# Antibody Fv variants against a peptidoglycan binding-like domain

The target is Peptidoglycan binding-like domain-containing protein.

Target sequence: MLSLGDSGPEVSELQSRLLRIPDVYAGGSVNGQYDQSLASAVARFQLWYGIRGDEDGVYGDDTRRDLESRTRDLESGT

Starting Fv, numbered sequentially along each chain: VH: QVQLVQSGAEVKKPGASVKVSCKAFGYTFTDYAMHWVRQAPGQGLEWVGWIKPDNGRTRYAQKFQGRVTMTRDTSISTAYMELSRLRSDDTAVYYCARSEIGPGLYFDSWGQGTMVTVSS VL: DIQMTQSPSSVSASVGDRVTIACQASQYISSYLNWYQQRPGKAPQLLIYAASNLQSGVPSRFSGSGSGTDFTLTINSLQPEDFATYYCQQRYSAPLTFGGGTKLEIK

A model of the two together, with the target as the first chain:
């Protein structure tokens, strides 16, 4: 679970995945900082794609599962 | 032609429940979200929530959380909204409206509305 | 919740007039704002999405502008069928919220 104030490579991965989704994190950065801009983008993704099981703006299991399924090709190592 | 056809008017007593249906025609039902929006007599529009028909996921406005249930039956292209513990201020026309999922979250087709009257 | 404030709440105008309706969001919503027309006794109909894009089949006398918090719907050369109530609606965050409406009446 990632939320406002978190930092590190998991936050960078979240940011990279959100940039692949149309318009949800437009102009966003991959800087590893879970700031208010990223929290707003996560909440927008949750609203636009109907994610219910997580708190607004919090990257929990339901949000991660849906985002990862939409961006699965980022997990390829080759 | 896209068309959303809703069930008929309902008269209910306080404390009862109502279930409104919305049957979709002219498009692939599971490709679009279905929203419910209500309008009290002489008042503006209020969003109740939405359902994704493909997987049944829902999102409700906080004021309705715990009283509203949205469901669908994909075999008959029909969405449902059930509102429980009715009060007089739930008296309104209830609309279904479809939208694209994602950044196009706008209501491009609306049902004709279902009047729900709650009176003692 | 994002509050949407429309002004004016009503306006009287004549066929052929130009009318401007304002909508203000209580916080930043980018361009994620839609406009709807509702004729008496009818369901709303989409006019404009994403602040400025005309929905298919909507006459070109309708236009929208704005971003951030301040938005405008403009109707050039009013026609008899344009006398209705107009609503703005934001899709930036849940819950989706509408303005209070602007009733456009014949003078």
């Amino acid at each position: 679970m990632l939320s406002l104030g978190d930092s590190g490579p998991e936050v960078s991965e979240l940011q990279s995945r959100l940039l692949r989704i149309p318009d949800v994190y437009a102009g966003g950065s991959v800087n590893g900082q879970y700031d208010q801009s990223l929290a707003s983008a996560v909440a927008r993704f949750q609203l636009w794609y109907g994610i219910r099981g997580d708190e607004d703006g919090v990257y929990g299991d339901d949000t991660r599962r849906d985002l990862e399924s939409r961006t699965r090709d980022l997990e390829s190592g080759t | 032609q896209v068309q959303l056809v809703q069930s008929g008017a309902e008269v209910k007593k306080p404390g009862a429940s109502v279930k409104v249906s919305c049957k979709a025609f002219g498009y692939t039902f599971t490709d679009y979200a279905m929203h419910w929006v209500r309008q009290a007599p002489g008042q503006g529009l209020e969003w109740v929530g939405w359902i994704k028909p493909d997987n049944g996921r829902t999102r409700y406005a906080q004021k309705f959380q715990g009283r509203v249930t949205m469901t669908r039956d994909t075999s008959i292209s029909t969405a449902y909204m059930e509102l429980s513990r009715l009060r007089s201020d739930d008296t309104a026309v209830y609309y279904c409206a479809r939208s694209e999922i994602g950044p196009g979250l706008y209501f491009d087709s609306w049902g004709q509305g279902t009047m729900v009257t709650v009176s003692s | 919740d994002i509050q949407m404030t429309q002004s004016p709440s009503s306006v009287s105008a004549s066929v052929g007039d130009r009318v401007t309706i304002a909508c203000q969001a209580s916080q930043y919503i980018s361009s994620y704002l839609n406009w709807y027309q509702q004729r008496p006794g009818k369901a709303p109909q989409l006019l404009i999405y994403a602040a400025s894009n005309l929905q298919s089949g909507v006459p070109s006398r309708f236009s929208g502008s704005g971003s951030g918090t301040d938005f405008t719907l403009t109707i050039n050369s009013l026609q008899p069928e344009d006398f209705a109530t107009y609503y703005c609606q934001q899709r930036y965050s849940a819950p989706l919220t509408f303005g209070g409406g602007t009733k456009l009446e014949i003078k």

All structures and binding changes here come from computational predictions for each variant, not from measurements.

## Design 1: light Y32->R

The starting Fv has no reliable placement on the target, so the contacts of light Y32 in CDR-L1 are unknown. What does arginine do here?

Result: The design ranks lower than the start and is set aside. Its placement is also uncertain, leaving no contacts to explain the drop.

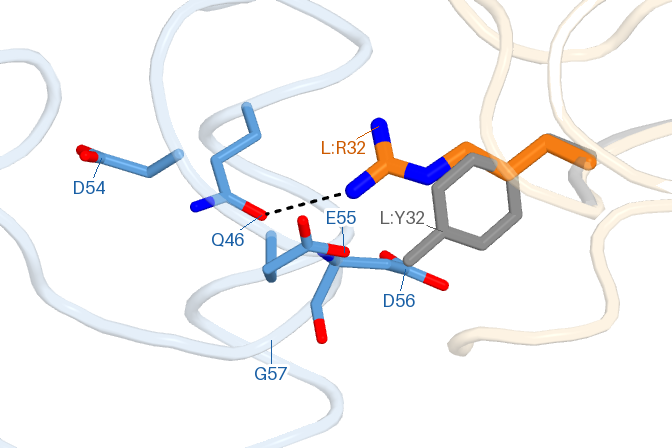
Light Y32->R with target Q46, D54, E55 and D56, the old binder laid onto the new pose (old side chain gray, new orange, target residues blue). Here and below, any dashes link polar atoms that lie close in one sampled model; the description keeps to bonds found in a majority of the models.

## Design 2: heavy G102->R

Heavy G102 lies in CDR-H3, with no partners that can be assigned in the start. How does a long, charged side chain compare with glycine?

Result: It underperforms in silico, and glycine stays. The modelled complex is too uncertain to show why.

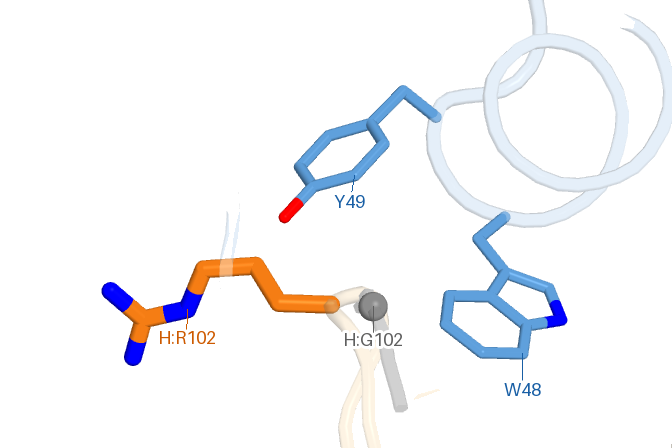
Heavy G102->R with target W48 and Y49.

## Design 3: heavy K52->E

The contacts of heavy K52 in CDR-H2 are likewise unknown. Does reversing its charge matter?

Result: Predicted affinity is about the same, and no dependable pose emerges. The start remains the best design so far.

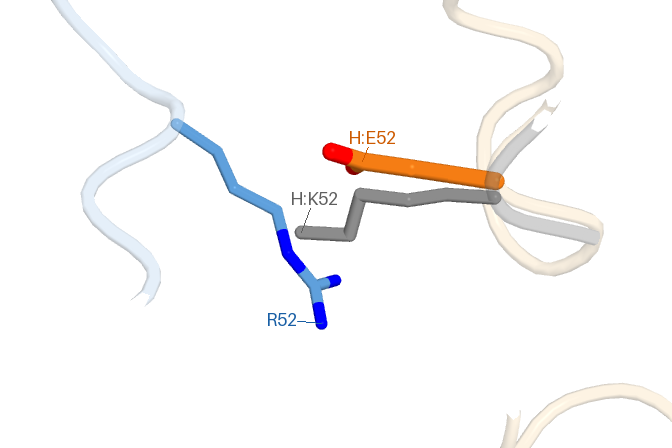
Heavy K52->E with target R52, the old binder laid onto the new pose.

## Design 4: heavy A33->F

Heavy A33 in CDR-H1 offers only a methyl group and has no established contacts. What follows from adding an aromatic ring?

Result: The replacement is predicted to strengthen binding greatly, giving the best design so far. The Fv now has a defined pose, with heavy F33 against target W48, Y49 and G50. The ring probably covers a helix-end surface that alanine is too short to reach.

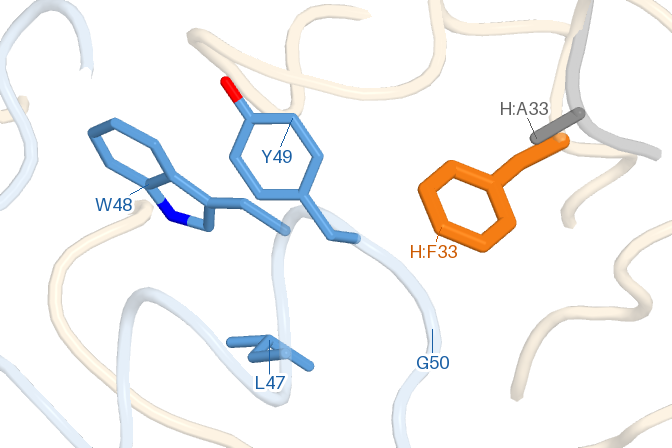
Heavy A33->F with target L47, W48, Y49 and G50.

## Design 5: heavy I101->G + heavy L105->P + light Y32->A

In CDR-H3, heavy I101 rests on target Y49, and heavy L105 on target L47 and W48. Light Y32 contacts target D23, R44 and W48 and hydrogen-bonds to that aspartate's backbone. How do these replacements fare together?

Result: The design ranks far lower and is dropped. The pose shifts: heavy G101 and light A32 only graze target W48, while heavy P105 still lies against it. Heavy W50 trades target G50 and R52 for L47. Lost nonpolar packing is a likely cause, though no single replacement can be blamed.

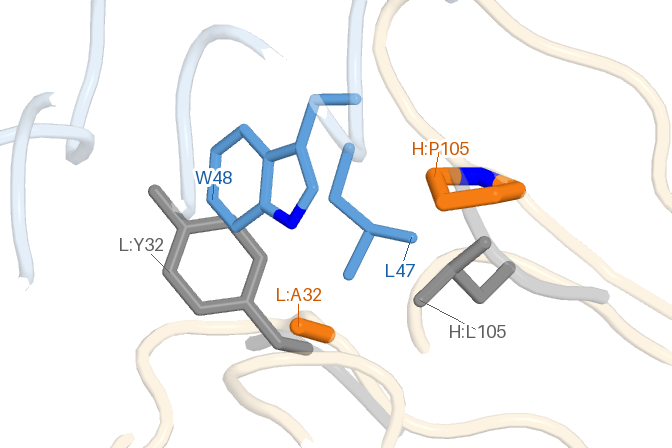
Light Y32->A + heavy L105->P with target L47 and W48, the old binder laid onto the new pose.

## Design 6: heavy G104->A

Heavy G104 in CDR-H3 makes no consistent contact with the target. Does an added methyl group change anything?

Result: The variant is predicted to bind worse, so glycine stays. Alanine makes no consistent contact either, so contacts do not explain this; the loop may need glycine's backbone freedom.

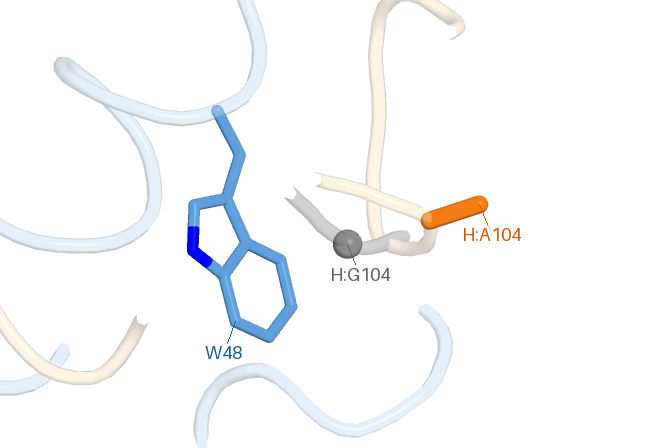
Heavy G104->A with target W48.

## Design 7: heavy R57->G

Heavy R57 in CDR-H2 lies against target R52. What happens without its side chain?

Result: The ranking hardly moves, and design 4 remains the best design so far. Glycine only brushes target R52, which also loses contact with heavy W50 and is no longer close to heavy R59. Reduced repulsion between positive charges may offset the lost packing.

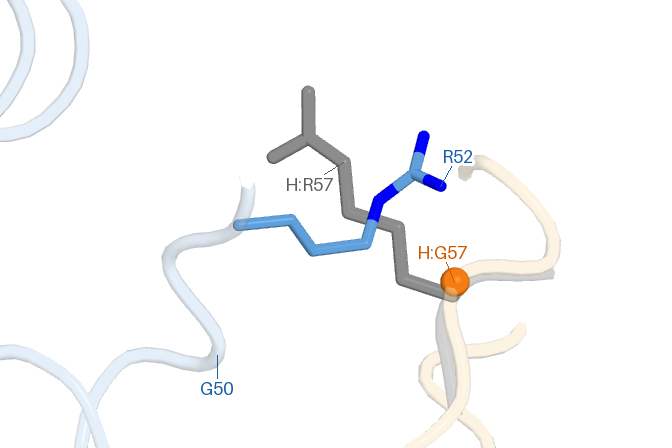
Heavy R57->G with target G50 and R52.

## Design 8: heavy F33->W + light Y32->T + light Y92->Q

Heavy F33 covers target W48, Y49 and G50, and light Y32 meets target D23, R44 and W48. Light Y92 in CDR-L3 hydrogen-bonds to target S40 and leans on target R44. What comes of enlarging one ring and exchanging the others for polar side chains?

Result: Predicted affinity is much lower, and none of the replacements is kept. The Fv no longer has a reliable pose. Crowding by tryptophan or loss of tyrosine packing could contribute, but their effects cannot be separated.

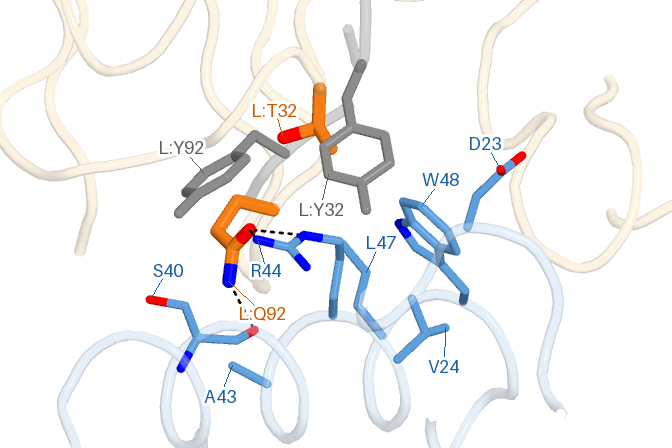
Light Y32->T + light Y92->Q with target D23, S40, R44, L47 and W48.

## Design 9: heavy F33->V + heavy I101->W + heavy P103->Y

Heavy F33 spans target W48 to G50, heavy I101 touches target Y49, and heavy P103 touches target P22. What is the effect of less bulk in CDR-H1 and more in CDR-H3?

Result: The combination underperforms design 4 in silico by a wide margin and is discarded. Its placement is uncertain. Losing the phenylalanine ring plausibly matters, although either CDR-H3 replacement could also disrupt the fit.

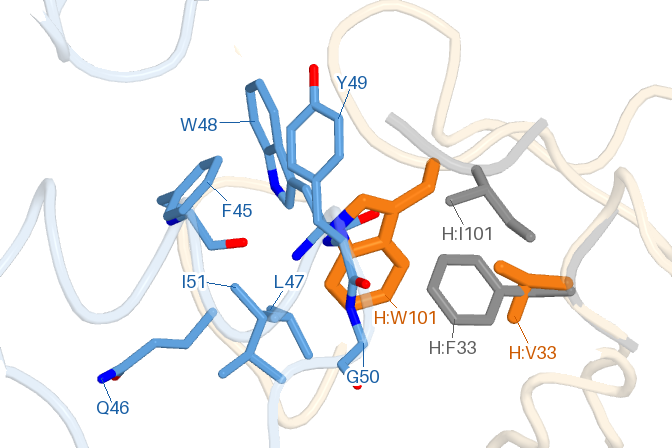
Heavy I101->W + heavy F33->V with target L47, W48, Y49 and G50, the variant laid onto the earlier design's pose.

## Design 10: heavy R57->G + heavy L105->Y + light Y32->I

Heavy R57 touches target R52, and heavy L105 touches target L47 and W48. Light Y32 contacts target D23, R44 and W48, with a hydrogen bond to the aspartate's backbone. Where does this combination rank?

Result: It ranks higher and becomes the best design so far. Heavy Y105 lies against target L47 and W48, light I32 meets target W48, and heavy G57 has no lasting contact. Heavy R59 is no longer near the like-charged target R52. The salt bridge from light R91 to target D23 and the hydrogen bond from light Y92 to target S40 are lost.

Since heavy R57->G alone is neutral, improved packing around target W48 by the other replacements is a reasonable inference, though neither is isolated.

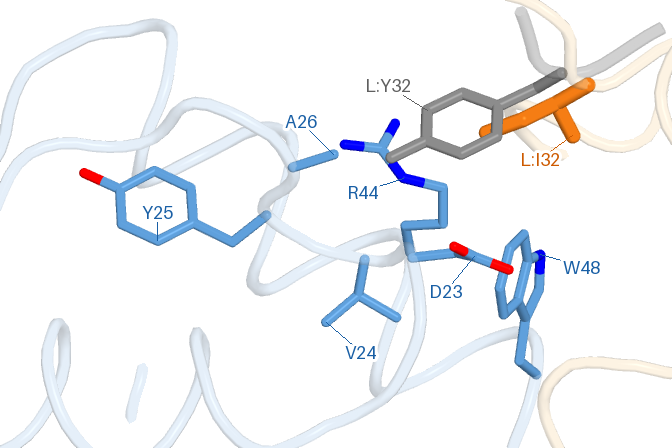
Light Y32->I with target D23, A26, R44 and W48.

## Design 11: light I32->L

Light I32 sits against target W48. Does its isomer leucine behave differently?

Result: Leucine is predicted to bind better and is carried forward. It touches the same target residue, so the contacts alone do not explain the gain. Branching farther from the backbone may fit the indole ring more comfortably.

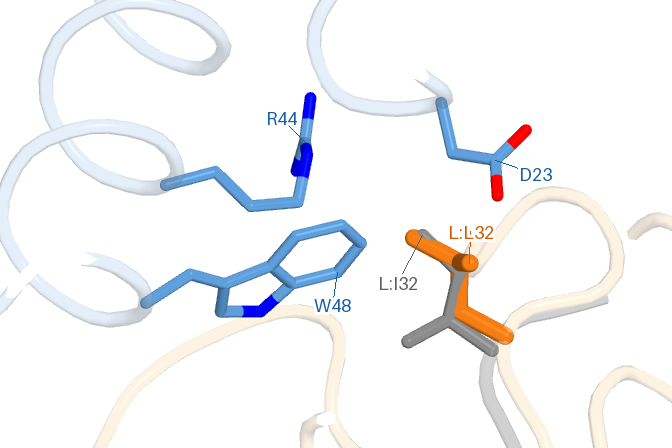
Light I32->L with target D23, R44 and W48.

## Design 12: heavy W50->V

Heavy W50 in CDR-H2 rests on target G50 and R52. How does the much smaller valine compare?

Result: It outperforms tryptophan in silico, making this the best design so far. Heavy V50 has no persistent target contact, so the benefit is probably indirect, perhaps giving neighboring side chains room to settle.

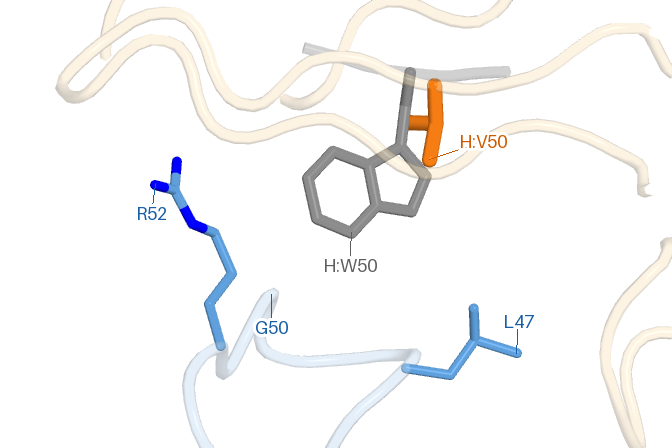
Heavy W50->V with target L47, G50 and R52.

## Design 13: heavy P103->L

Heavy P103 in CDR-H3 lies against target P22. What does a more flexible nonpolar residue do?

Result: The replacement is predicted to weaken binding sharply, and proline stays. Leucine makes no regular contact, and heavy Y105 loses its packing against target W48. New hydrogen bonds join the heavy G102 backbone to target Y49 and heavy Y105 to the target L47 backbone, and light R91 forms a salt bridge with target D23. These apparently cannot make up for the packing and loop shape that proline supports.

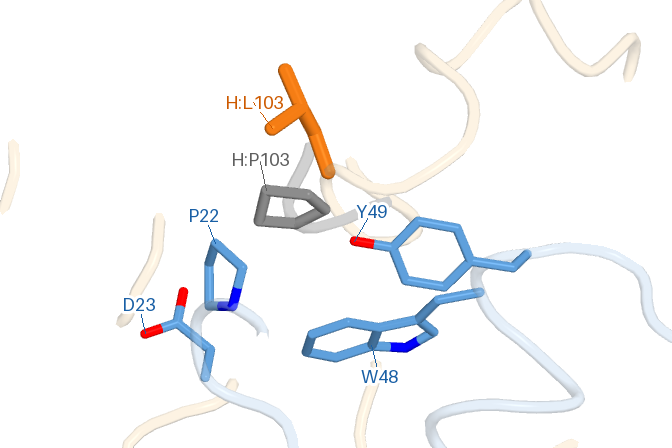
Heavy P103->L with target P22, D23, W48 and Y49.

## Design 14: light Y92->L

In the best design so far, light Y92 again hydrogen-bonds to target S40. It also lies along target R44 and hydrogen-bonds to it through its own backbone. How does leucine fare?

Result: Predicted affinity is lower, so tyrosine is retained. Leucine still touches target R44 but lacks the hydrogen bonds, suggesting that nonpolar contact alone serves this polar stretch of helix less well.

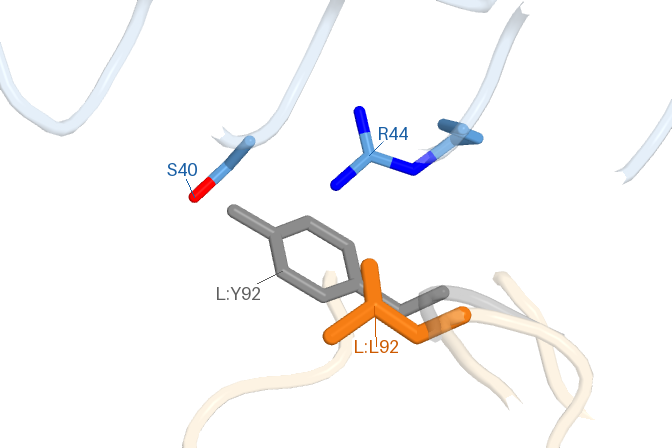
Light Y92->L with target S40 and R44.

## Design 15: heavy G102->A

Heavy G102 forms a backbone-to-backbone hydrogen bond with target W48. What happens when it gains a methyl group?

Result: The design ranks far lower and loses its defined pose; glycine stays. Because arginine also underperforms here, the close approach or backbone shape may leave no room for a side chain.

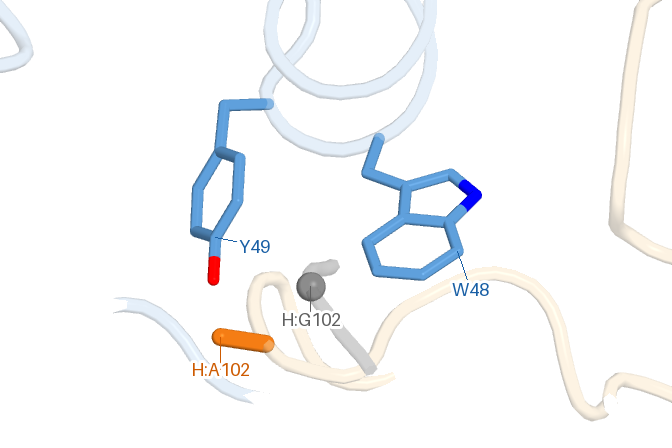
Heavy G102->A with target W48 and Y49.

## Design 16: light L32->M

Light L32 now contacts target R44 as well as W48. How does unbranched methionine compare?

Result: Predicted binding is essentially unchanged, and leucine is kept. Methionine reaches the same target residues, probably supplying a similar nonpolar surface.

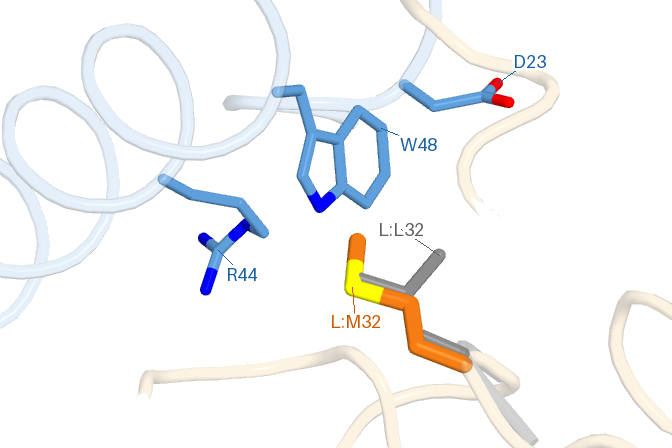
Light L32->M with target D23, R44 and W48.

## The overall best design

Design 12 ranks highest and is predicted to bind far better than the start, with a confidently modelled interface. It carries heavy A33->F + heavy W50->V + heavy R57->G + heavy L105->Y + light Y32->L.

Final sequence: VH: QVQLVQSGAEVKKPGASVKVSCKAFGYTFTDYFMHWVRQAPGQGLEWVGVIKPDNGGTRYAQKFQGRVTMTRDTSISTAYMELSRLRSDDTAVYYCARSEIGPGYYFDSWGQGTMVTVSS VL: DIQMTQSPSSVSASVGDRVTIACQASQYISSLLNWYQQRPGKAPQLLIYAASNLQSGVPSRFSGSGSGTDFTLTINSLQPEDFATYYCQQRYSAPLTFGGGTKLEIK

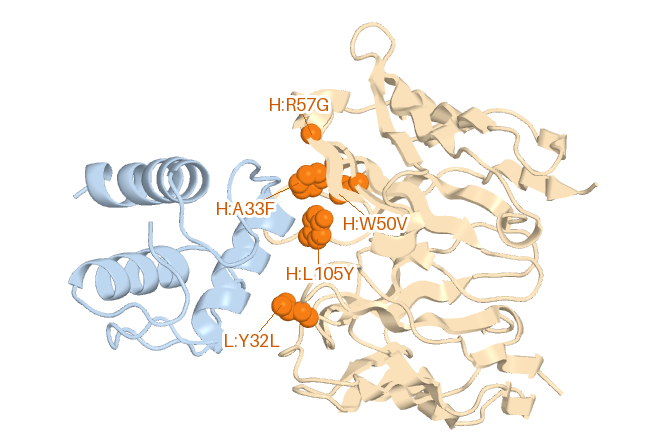
The whole final complex, with the target pale blue, the binder pale orange and side chains that differ from the start as orange spheres.

## What this target wants from a binder

The predictions favor nonpolar packing around target L47, W48 and Y49. Phenylalanine at heavy 33 gives the clearest gain, and leucine or methionine suits light 32 better than isoleucine. Heavy I101, heavy Y105, light R91 and light A94 complete this patch, though their individual contributions are not isolated.

In CDR-H3, the predictions favor glycine at heavy 102 for its backbone bond to target W48, proline at heavy 103 against target P22, and glycine at heavy 104. At the polar edge, they prefer tyrosine at light 92, beside target S40 and R44. In CDR-H2, valine outranks tryptophan at heavy 50, and heavy 57 needs no side chain. The final model also places heavy K52 against target G50 and heavy R59 against target L47, with a salt bridge from that arginine to target D56.

The predictions argue against altering the glycine-proline-glycine stretch, putting arginine at light 32, or trimming several packing side chains at once. Extra hydrogen bonds or salt bridges do not ensure higher predicted affinity when the fit around target W48 suffers.